# Reading the interface of a minibinder for an MmcQ/YjbR protein

The starting design is a helical minibinder of 78 residues that lays its second helix across several loops of its target, an MmcQ/YjbR family DNA-binding protein from Bacillota. Every structure and binding outcome here comes from computational prediction, not measurement.

Target sequence: MERGEIFREIEKFGGAVYDHPFEEDAETAVLRHAHTRRWFGVWIRVPKRYFGEGEGGEFCLNVKCPPDLSAALRQNYAAVLPAWHMNKLHWVTLRLHGDLPDGEIAQLLRLSYDMTLPRRQPRPPFG

Starting design: PPPFSSDAIEEEIESYENPEDAMEDYFDYIFIAYQLRNTGAGDEVDEELDAFEARLAQMPLAEAIIALARLAERLLAQ

Backbone model:
Amino acid sequence: MERGEIFREIEKFGGAVYDHPFEEDAETAVLRHAHTRRWFGVWIRVPKRYFGEGEGGEFCLNVKCPPDLSAALRQNYAAVLPAWHMNKLHWVTLRLHGDLPDGEIAQLLRLSYDMTLPRRQPRPPFG
Amino acid sequence: PPPFSSDAIEEEIESYENPEDAMEDYFDYIFIAYQLRNTGAGDEVDEELDAFEARLAQMPLAEAIIALARLAERLLAQ
Repeated sequence: MERGEIFREIEKFGGAVYDHPFEEDAETAVLRHAHTRRWFGVWIRVPKRYFGEGEGGEFCLNVKCPPDLSAALRQNYAAVLPAWHMNKLHWVTLRLHGDLPDGEIAQLLRLSYDMTLPRRQPRPPFG
Repeated sequence: PPPFSSDAIEEEIESYENPEDAMEDYFDYIFIAYQLRNTGAGDEVDEELDAFEARLAQMPLAEAIIALARLAERLLAQ
């Protein structure tokens, strides 16, 4: 699944935008809810050494994912990994040219968007 | 205003309806910005960030803003 296909997919959500908030790298993109500014995805270059595959980098997609689904996906797909250098709570890293089908990538992207919609209720505080 | 000052962080957090969501996103921003500057950074930072996140969840907002500013300065001002 290519960069352009991802951006076309989020356009279908009706409330998604993307931006490039990092001065260090103009290519890294954050996928946000247009109204709330809340992140639901990150398009980012990951070193291939993280996958045990030598030199260079590969653009991947980080999305939010429920912990139980994340664990199941990581067991079933080599293309699903623990989030690379992100907050580990609910993020996973998806390789876009591996064993995870494009339809599943699109589904996970939509799930991340839906999980981050405002509920009009305050989040319960932790603890 | 200087990036990563507590004033700049407070502005970002106040642009959100939910300050806890803003703190989570700002934490993710620090992590990615650090990674982009320091390609090849090791697993030590991951463990530190895990512990930091747990502490943020227990802080009042004003303390969390200061802690985020200190983290950003430590990781991104180098």

At one end of that helix, binder Asp21, Glu24 and Asp25 form salt bridges with target Arg38. The middle rests on target Phe22, Trp39, His85 and Met86, and the far end meets an acidic loop. Both chains have a Glu24, an Asp25 and an Arg37, so watch which chain is meant.

## Around target Arg38 and Trp39

Binder Asp21 pairs with target Arg38 and also hydrogen-bonds to it through its own backbone. Does Asp21Gln improve predicted binding? No, it is a regression, and the starting design stays. Gln21 still hydrogen-bonds to target Arg38, but the salt bridge goes, as does the contact of binder Tyr16 with target Arg37. Glutamine probably gives up the charge attraction without offering enough in return.

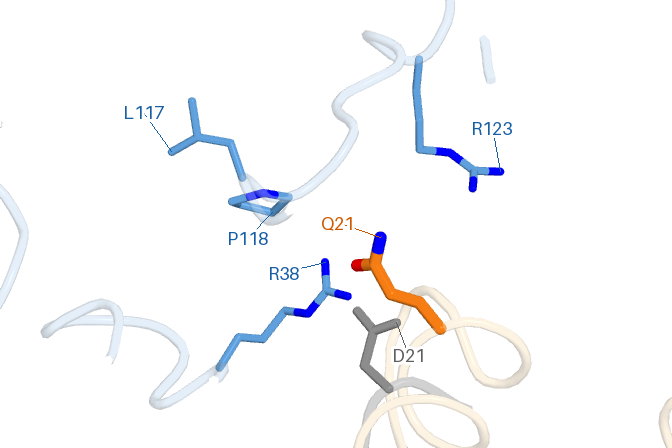
Asp21Gln near target Arg38 and Arg123, with the old side chain gray, the new one orange and target residues blue. Here and below, any dashes link polar atoms that lie close in one sampled model; the text goes by what most predictions agree on, which may be fewer bonds.

Binder Gly42, in the third helix, has no stable contact with the target. Which way does predicted binding move with Gly42Glu? It stays about flat, so the candidate is set aside. Glu42 forms a salt bridge with target Arg49 and lies against target Trp84 and His85. A charge pair at the rim may gain little over contact with water.

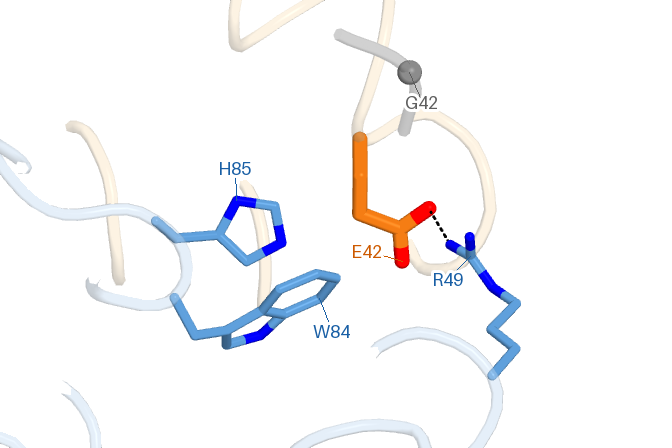
Gly42Glu with target Arg49, Trp84 and His85.

Binder Glu20 makes no lasting contact, binder Asp28 rests on target Trp39 and Met86, and binder Arg37 pairs with target Glu24. Is combining Glu20Gln, Asp28Leu and Arg37Lys a good idea or a bad one? A bad one: predicted binding drops sharply. The candidate cannot be placed reliably on the target, so there are no new contacts to read, and no single substitution can be blamed.

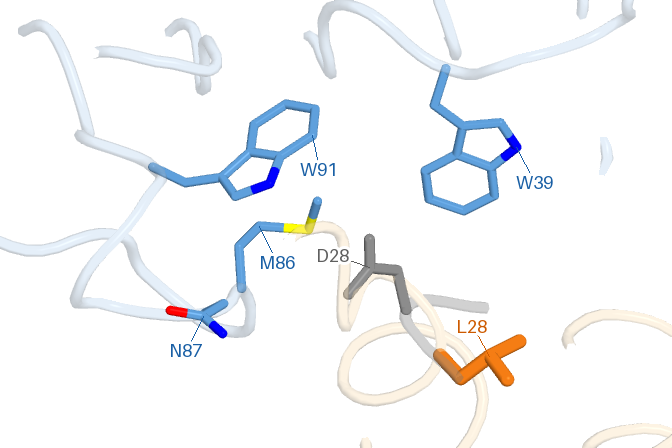
Asp28Leu with target Trp39, Met86, Asn87 and Trp91.

Binder Asp25 forms a salt bridge with target Arg38, and both touches target Trp39 and hydrogen-bonds to its backbone. Would Asp25Asn make a stronger or a weaker candidate? Stronger, by prediction, and it becomes the best design so far. Asn25 gives up the salt bridge but bonds to the backbones of both target Arg37 and Trp39. Its amide can donate hydrogen bonds as well as accept them, which probably suits this loop better than a carboxylate. Binder Glu20 and Glu24 also gain contacts with the target's C-terminal tail.

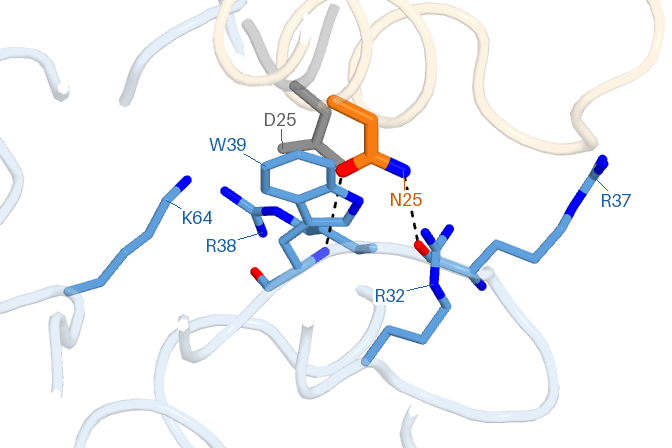
Asp25Asn with target Arg37, Arg38 and Trp39.

Binder Asp21 now pairs with target Arg38 and Arg123, while binder Gly42 remains free. Do Asp21Ile and Gly42Glu together improve predicted binding? Yes, and both are carried forward. Ile21 lies against target Thr36 and Arg38, Glu42 finds no stable partner, and binder Met23 gains contact with target Phe126. Nonpolar packing may repay the lost salt bridges in a way glutamine does not. Gly42Glu alone is neutral in the starting design, which points toward Ile21, though that substitution is never tested separately.

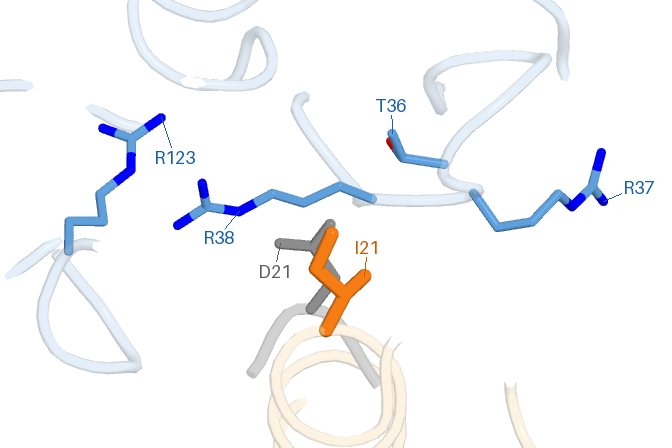
Asp21Ile with target Thr36, Arg37, Arg38 and Arg123.

## The middle of the binding helix

Binder Ile32 sits among target Phe22, Trp39, Val42, His85 and Met86. Where does Ile32Thr take predicted binding? Nowhere much, and isoleucine stays. Thr32 keeps the contact with target Phe22 and hydrogen-bonds to the backbone of target His85, while binder Asn25 shifts a bond from target Trp39 to Thr36. The new interactions may offset the lost packing.

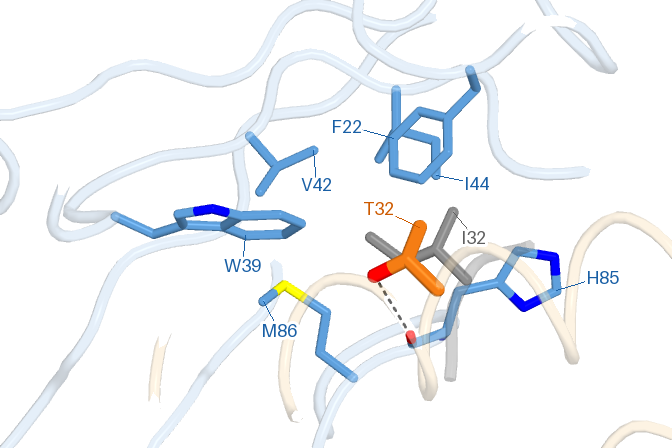
Ile32Thr with target Phe22, Trp39, Val42, His85 and Met86.

Binder Asn25 holds the backbone of target Arg37 and Trp39, and binder Phe31 covers target His85, Met86 and Asn87. How about Asn25Leu with Phe31Val, good idea or bad? Bad, with a large fall in predicted binding. No dependable bound arrangement emerges. Leucine's side chain cannot hydrogen-bond and valine covers less surface than phenylalanine, so either could be responsible.

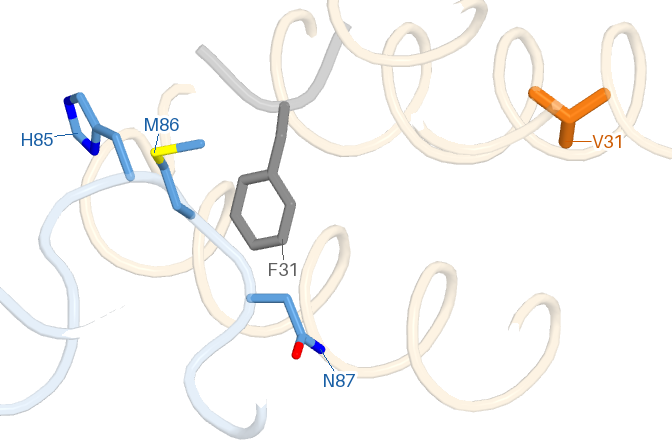
Phe31Val, laid onto the earlier design's pose, with target His85, Met86 and Asn87.

Asn25Asp returns a charge to that same backbone-binding position. Would this candidate be stronger or weaker? Much weaker, the prediction says. Binder Asp25 touches target Arg38 and keeps the bond to target Trp39, but loses the one to target Arg37, and binder Ile21 leaves target Thr36. This supports the inference that the loop favors a hydrogen-bond donor here.

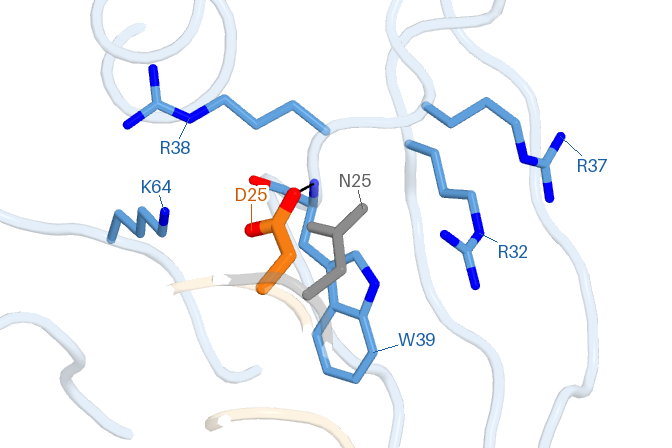
Asn25Asp with target Arg37, Arg38, Trp39 and Lys64.

## The target's tail and the surrounding helices

Binder Glu24 bridges target Arg38 and Lys64 and hydrogen-bonds to the backbone of target Phe126. Is Glu24Asp an improvement? No, predicted binding regresses. The new aspartate retains only the salt bridge with target Arg38, and neighboring binder residues lose their tail contacts. The charge is unchanged, so the likely problem is a side chain one carbon too short.

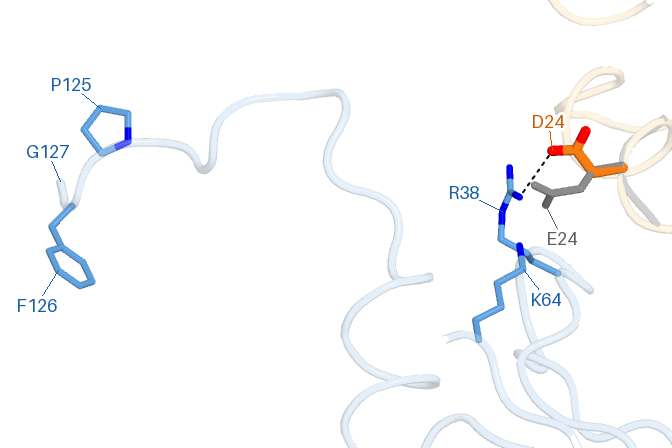
Glu24Asp with target Arg38, Lys64 and Phe126.

Binder Glu20 touches target Pro125, binder Glu53 hydrogen-bonds to target Asn87, and both Glu53 and binder Leu56 meet target Phe126. In which direction do Glu20Ile, Glu53Phe and Leu56Ala move predicted binding? Steeply downward. Phe53 lies against target Asn87 and His90 without the hydrogen bond, and neither Ile20 nor Ala56 holds the target. The lost bond and the lost tail packing may both contribute.

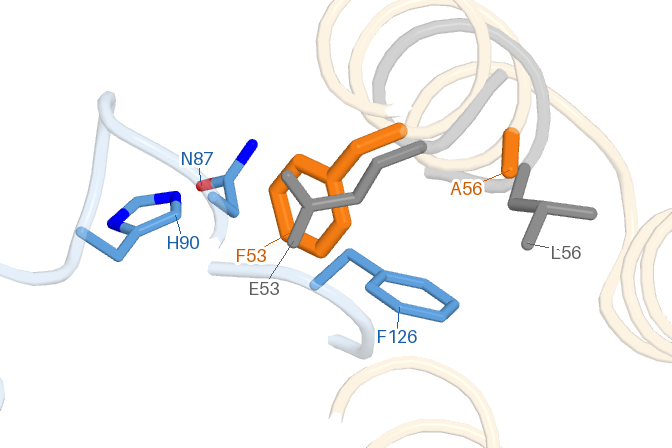
Glu53Phe and Leu56Ala with target Asn87, His90 and Phe126.

Binder Ile32 occupies the patch around target Phe22 and Trp39, while binder Ala57 only grazes target Pro125 and Phe126. Is Ile32Thr plus Ala57Leu a good move or a bad one? A bad one, as modelled binding falls a long way. Thr32 makes the same contacts as before, Leu57 has no stable ones, and binder Glu20, Met23 and Glu24 lose interactions with the tail. Since Ile32Thr alone is neutral in this design, the cost seems to come from Leu57 or the pairing, perhaps because extra bulk displaces the tail.

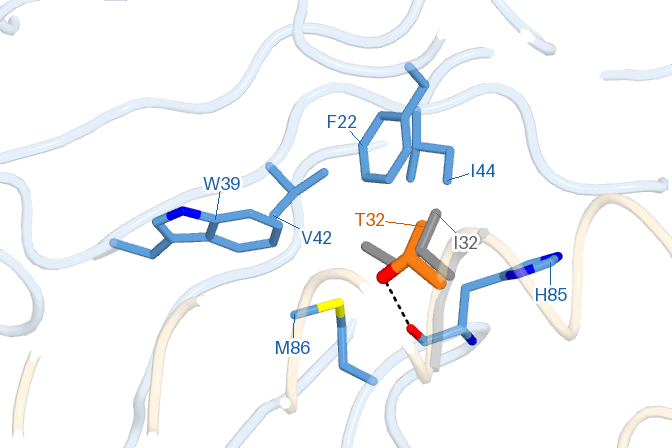
Ile32Thr with target Phe22, Trp39, Ile44 and His85.

Binder Glu12, in the first helix, has no regular partner on the target. Would Glu12Tyr bind more strongly or more weakly? More weakly, according to the prediction. Tyr12 also stays clear of the target, yet binder Met23 and Glu24 lose interactions with target Phe126. The contacts do not explain this distant effect.

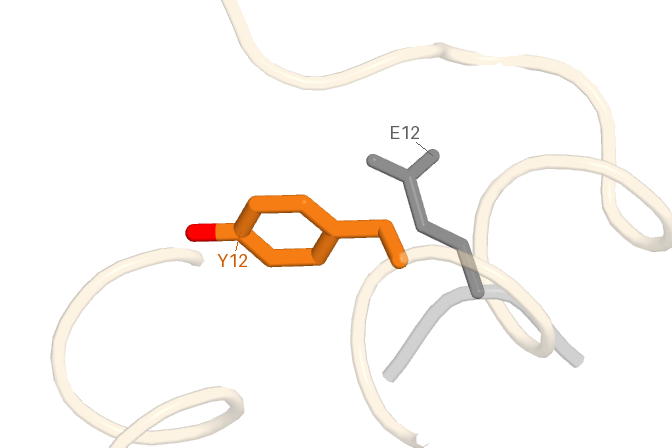
Glu12Tyr, with no target residue close enough to be drawn.

## The loops on either side of the binding helix

Binder Asp28 rests on target Trp39 and Met86, binder Phe31 on target His85, Met86 and Asn87, and binder Leu36 on target Phe22, Glu24 and Asp25. Do Asp28Asn, Phe31His and Leu36Phe improve predicted binding? Yes, and this candidate becomes the best design so far. Asn28 keeps the same partners, and His31 keeps target His85 and Met86. Phe36 retains leucine's contacts and adds target Thr28 and Ile44, while several tail contacts disappear elsewhere. The larger ring plausibly fills its site better, but the gain belongs to the substitutions as a group.

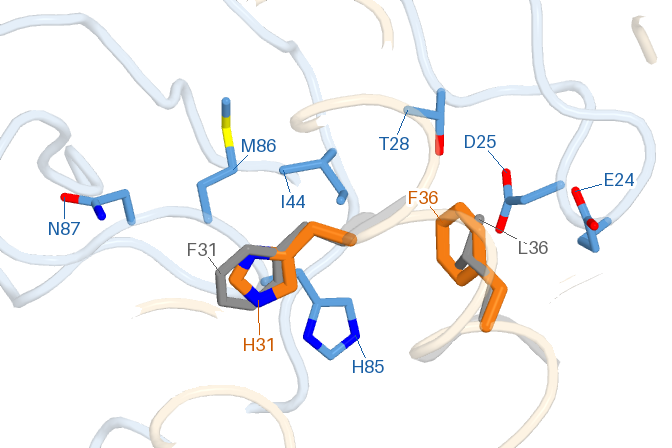
Leu36Phe and Phe31His with target Glu24, Asp25, Thr28, Ile44, His85 and Met86.

In this setting, binder Asn25 still bonds to the backbone of target Arg37 and Trp39. Is Asn25Asp a good or a bad idea here? Bad, since predicted binding drops. The aspartate again misses the bond to target Arg37. Binder Asn28 and His31 gain hydrogen bonds, apparently too little to compensate, and binder Phe36 slips off target Ile44.

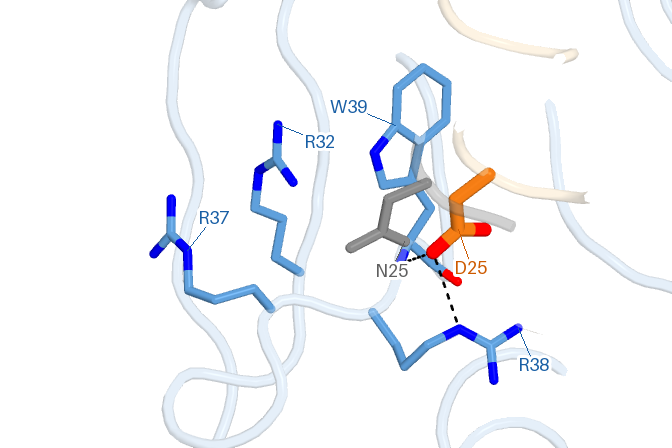
Asn25Asp with target Arg32, Arg37, Arg38 and Trp39.

Binder Glu53 touches target Asn87 and hydrogen-bonds to it. Would Glu53Tyr give a stronger or a weaker candidate? A weaker one is predicted. Tyr53 keeps the contact but not the bond, although binder Asp50 picks up a bond to the same residue. As with phenylalanine here, a ring may be a poor replacement for the carboxylate.

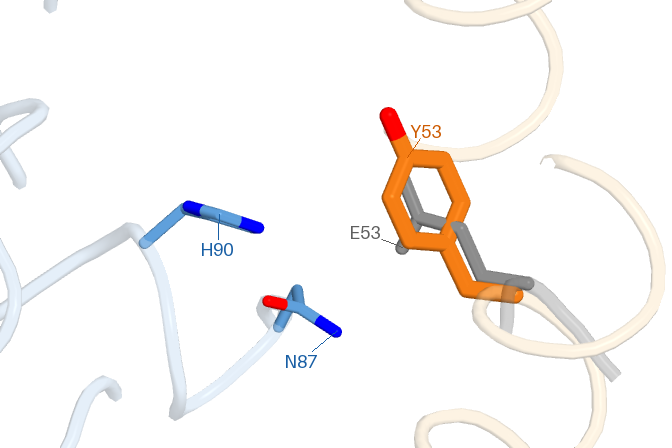
Glu53Tyr with target Asn87 and His90.

Binder Arg37 forms a salt bridge with target Glu24. Does Arg37Tyr improve matters? No, computed binding regresses. Tyr37 still touches that glutamate and hydrogen-bonds to it, but a neutral hydroxyl probably suits this acidic loop less well than a positive charge. Binder Phe36 also loses target Ile44.

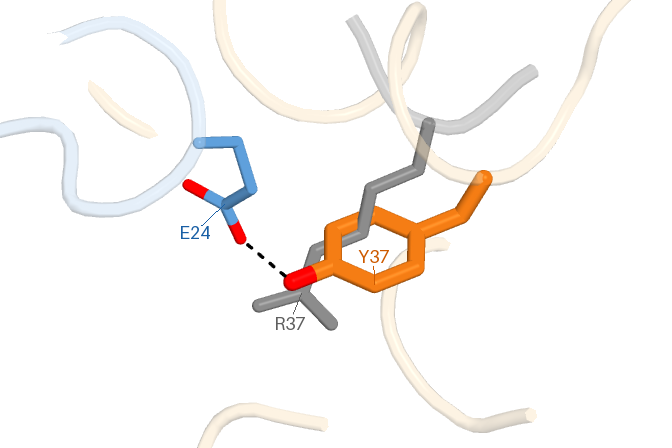
Arg37Tyr with target Glu24.

Binder Glu17 just brushes target His35, binder Asn25 holds the backbone of target Arg37 and Trp39, and binder Leu71 has no stable target contact. Which way does predicted binding go with Glu17Asp, Asn25Asp and Leu71Phe? Downward. Neither Asp17 nor Phe71 engages the target, and binder Asp25 lacks the bond to target Arg37. Asn25Asp alone already sets this design back, so it may account for the result.

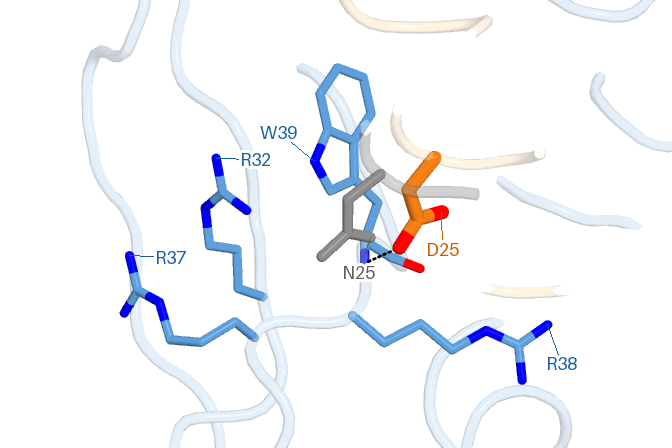
Asn25Asp beside target Arg32, Arg37, Arg38 and Trp39.

## The whole interface

The best design overall carries Asp21Ile, Asp25Asn, Asp28Asn, Phe31His, Leu36Phe and Gly42Glu. It is predicted to bind far better than the starting design, and its interface is modelled with confidence.

Final design: PPPFSSDAIEEEIESYENPEIAMENYFNYIHIAYQFRNTGAEDEVDEELDAFEARLAQMPLAEAIIALARLAERLLAQ

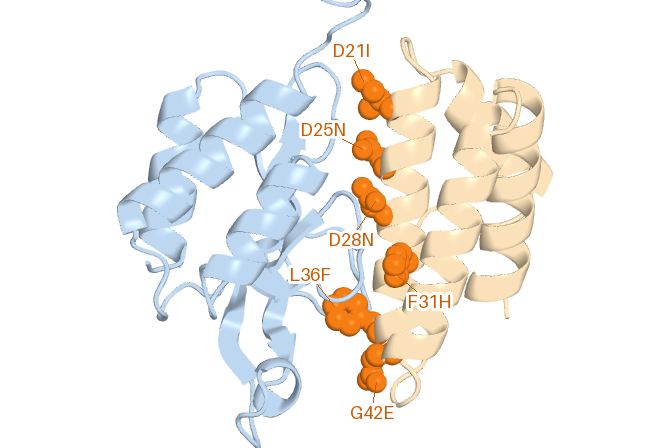
The final complex, with the target pale blue, the binder pale orange and side chains that differ from the start as orange spheres.

The predictions favor a helix with a nonpolar center, where binder Tyr29, Ile32, Ala33 and Phe36 gather around target Phe22, and Tyr29 and Ile32 also meet target Trp39. Threonine is tolerated at binder position 32 as a lone substitution, without gain. Phe36 is favored in company with binder Asn28 and His31, polar residues that lie against target Met86.

The clearest preference is for asparagine at binder position 25, bonding to the backbone of target Arg37 and Trp39. Aspartate there fares worse in every comparison, despite the nearby arginines. At binder position 21, isoleucine against target Thr36 and Arg38 is favored when introduced with Glu42, whereas glutamine is not.

Around this center, the predictions favor long charged side chains on the binder: Glu24 to reach target Arg38 and Lys64, Arg37 to pair with target Glu24, and Glu53 to hydrogen-bond to target Asn87. They argue against shortening binder Glu24, putting tyrosine at binder positions 37 or 53, and assuming that bulk is harmless at binder positions with little target contact, such as 12 and probably 57.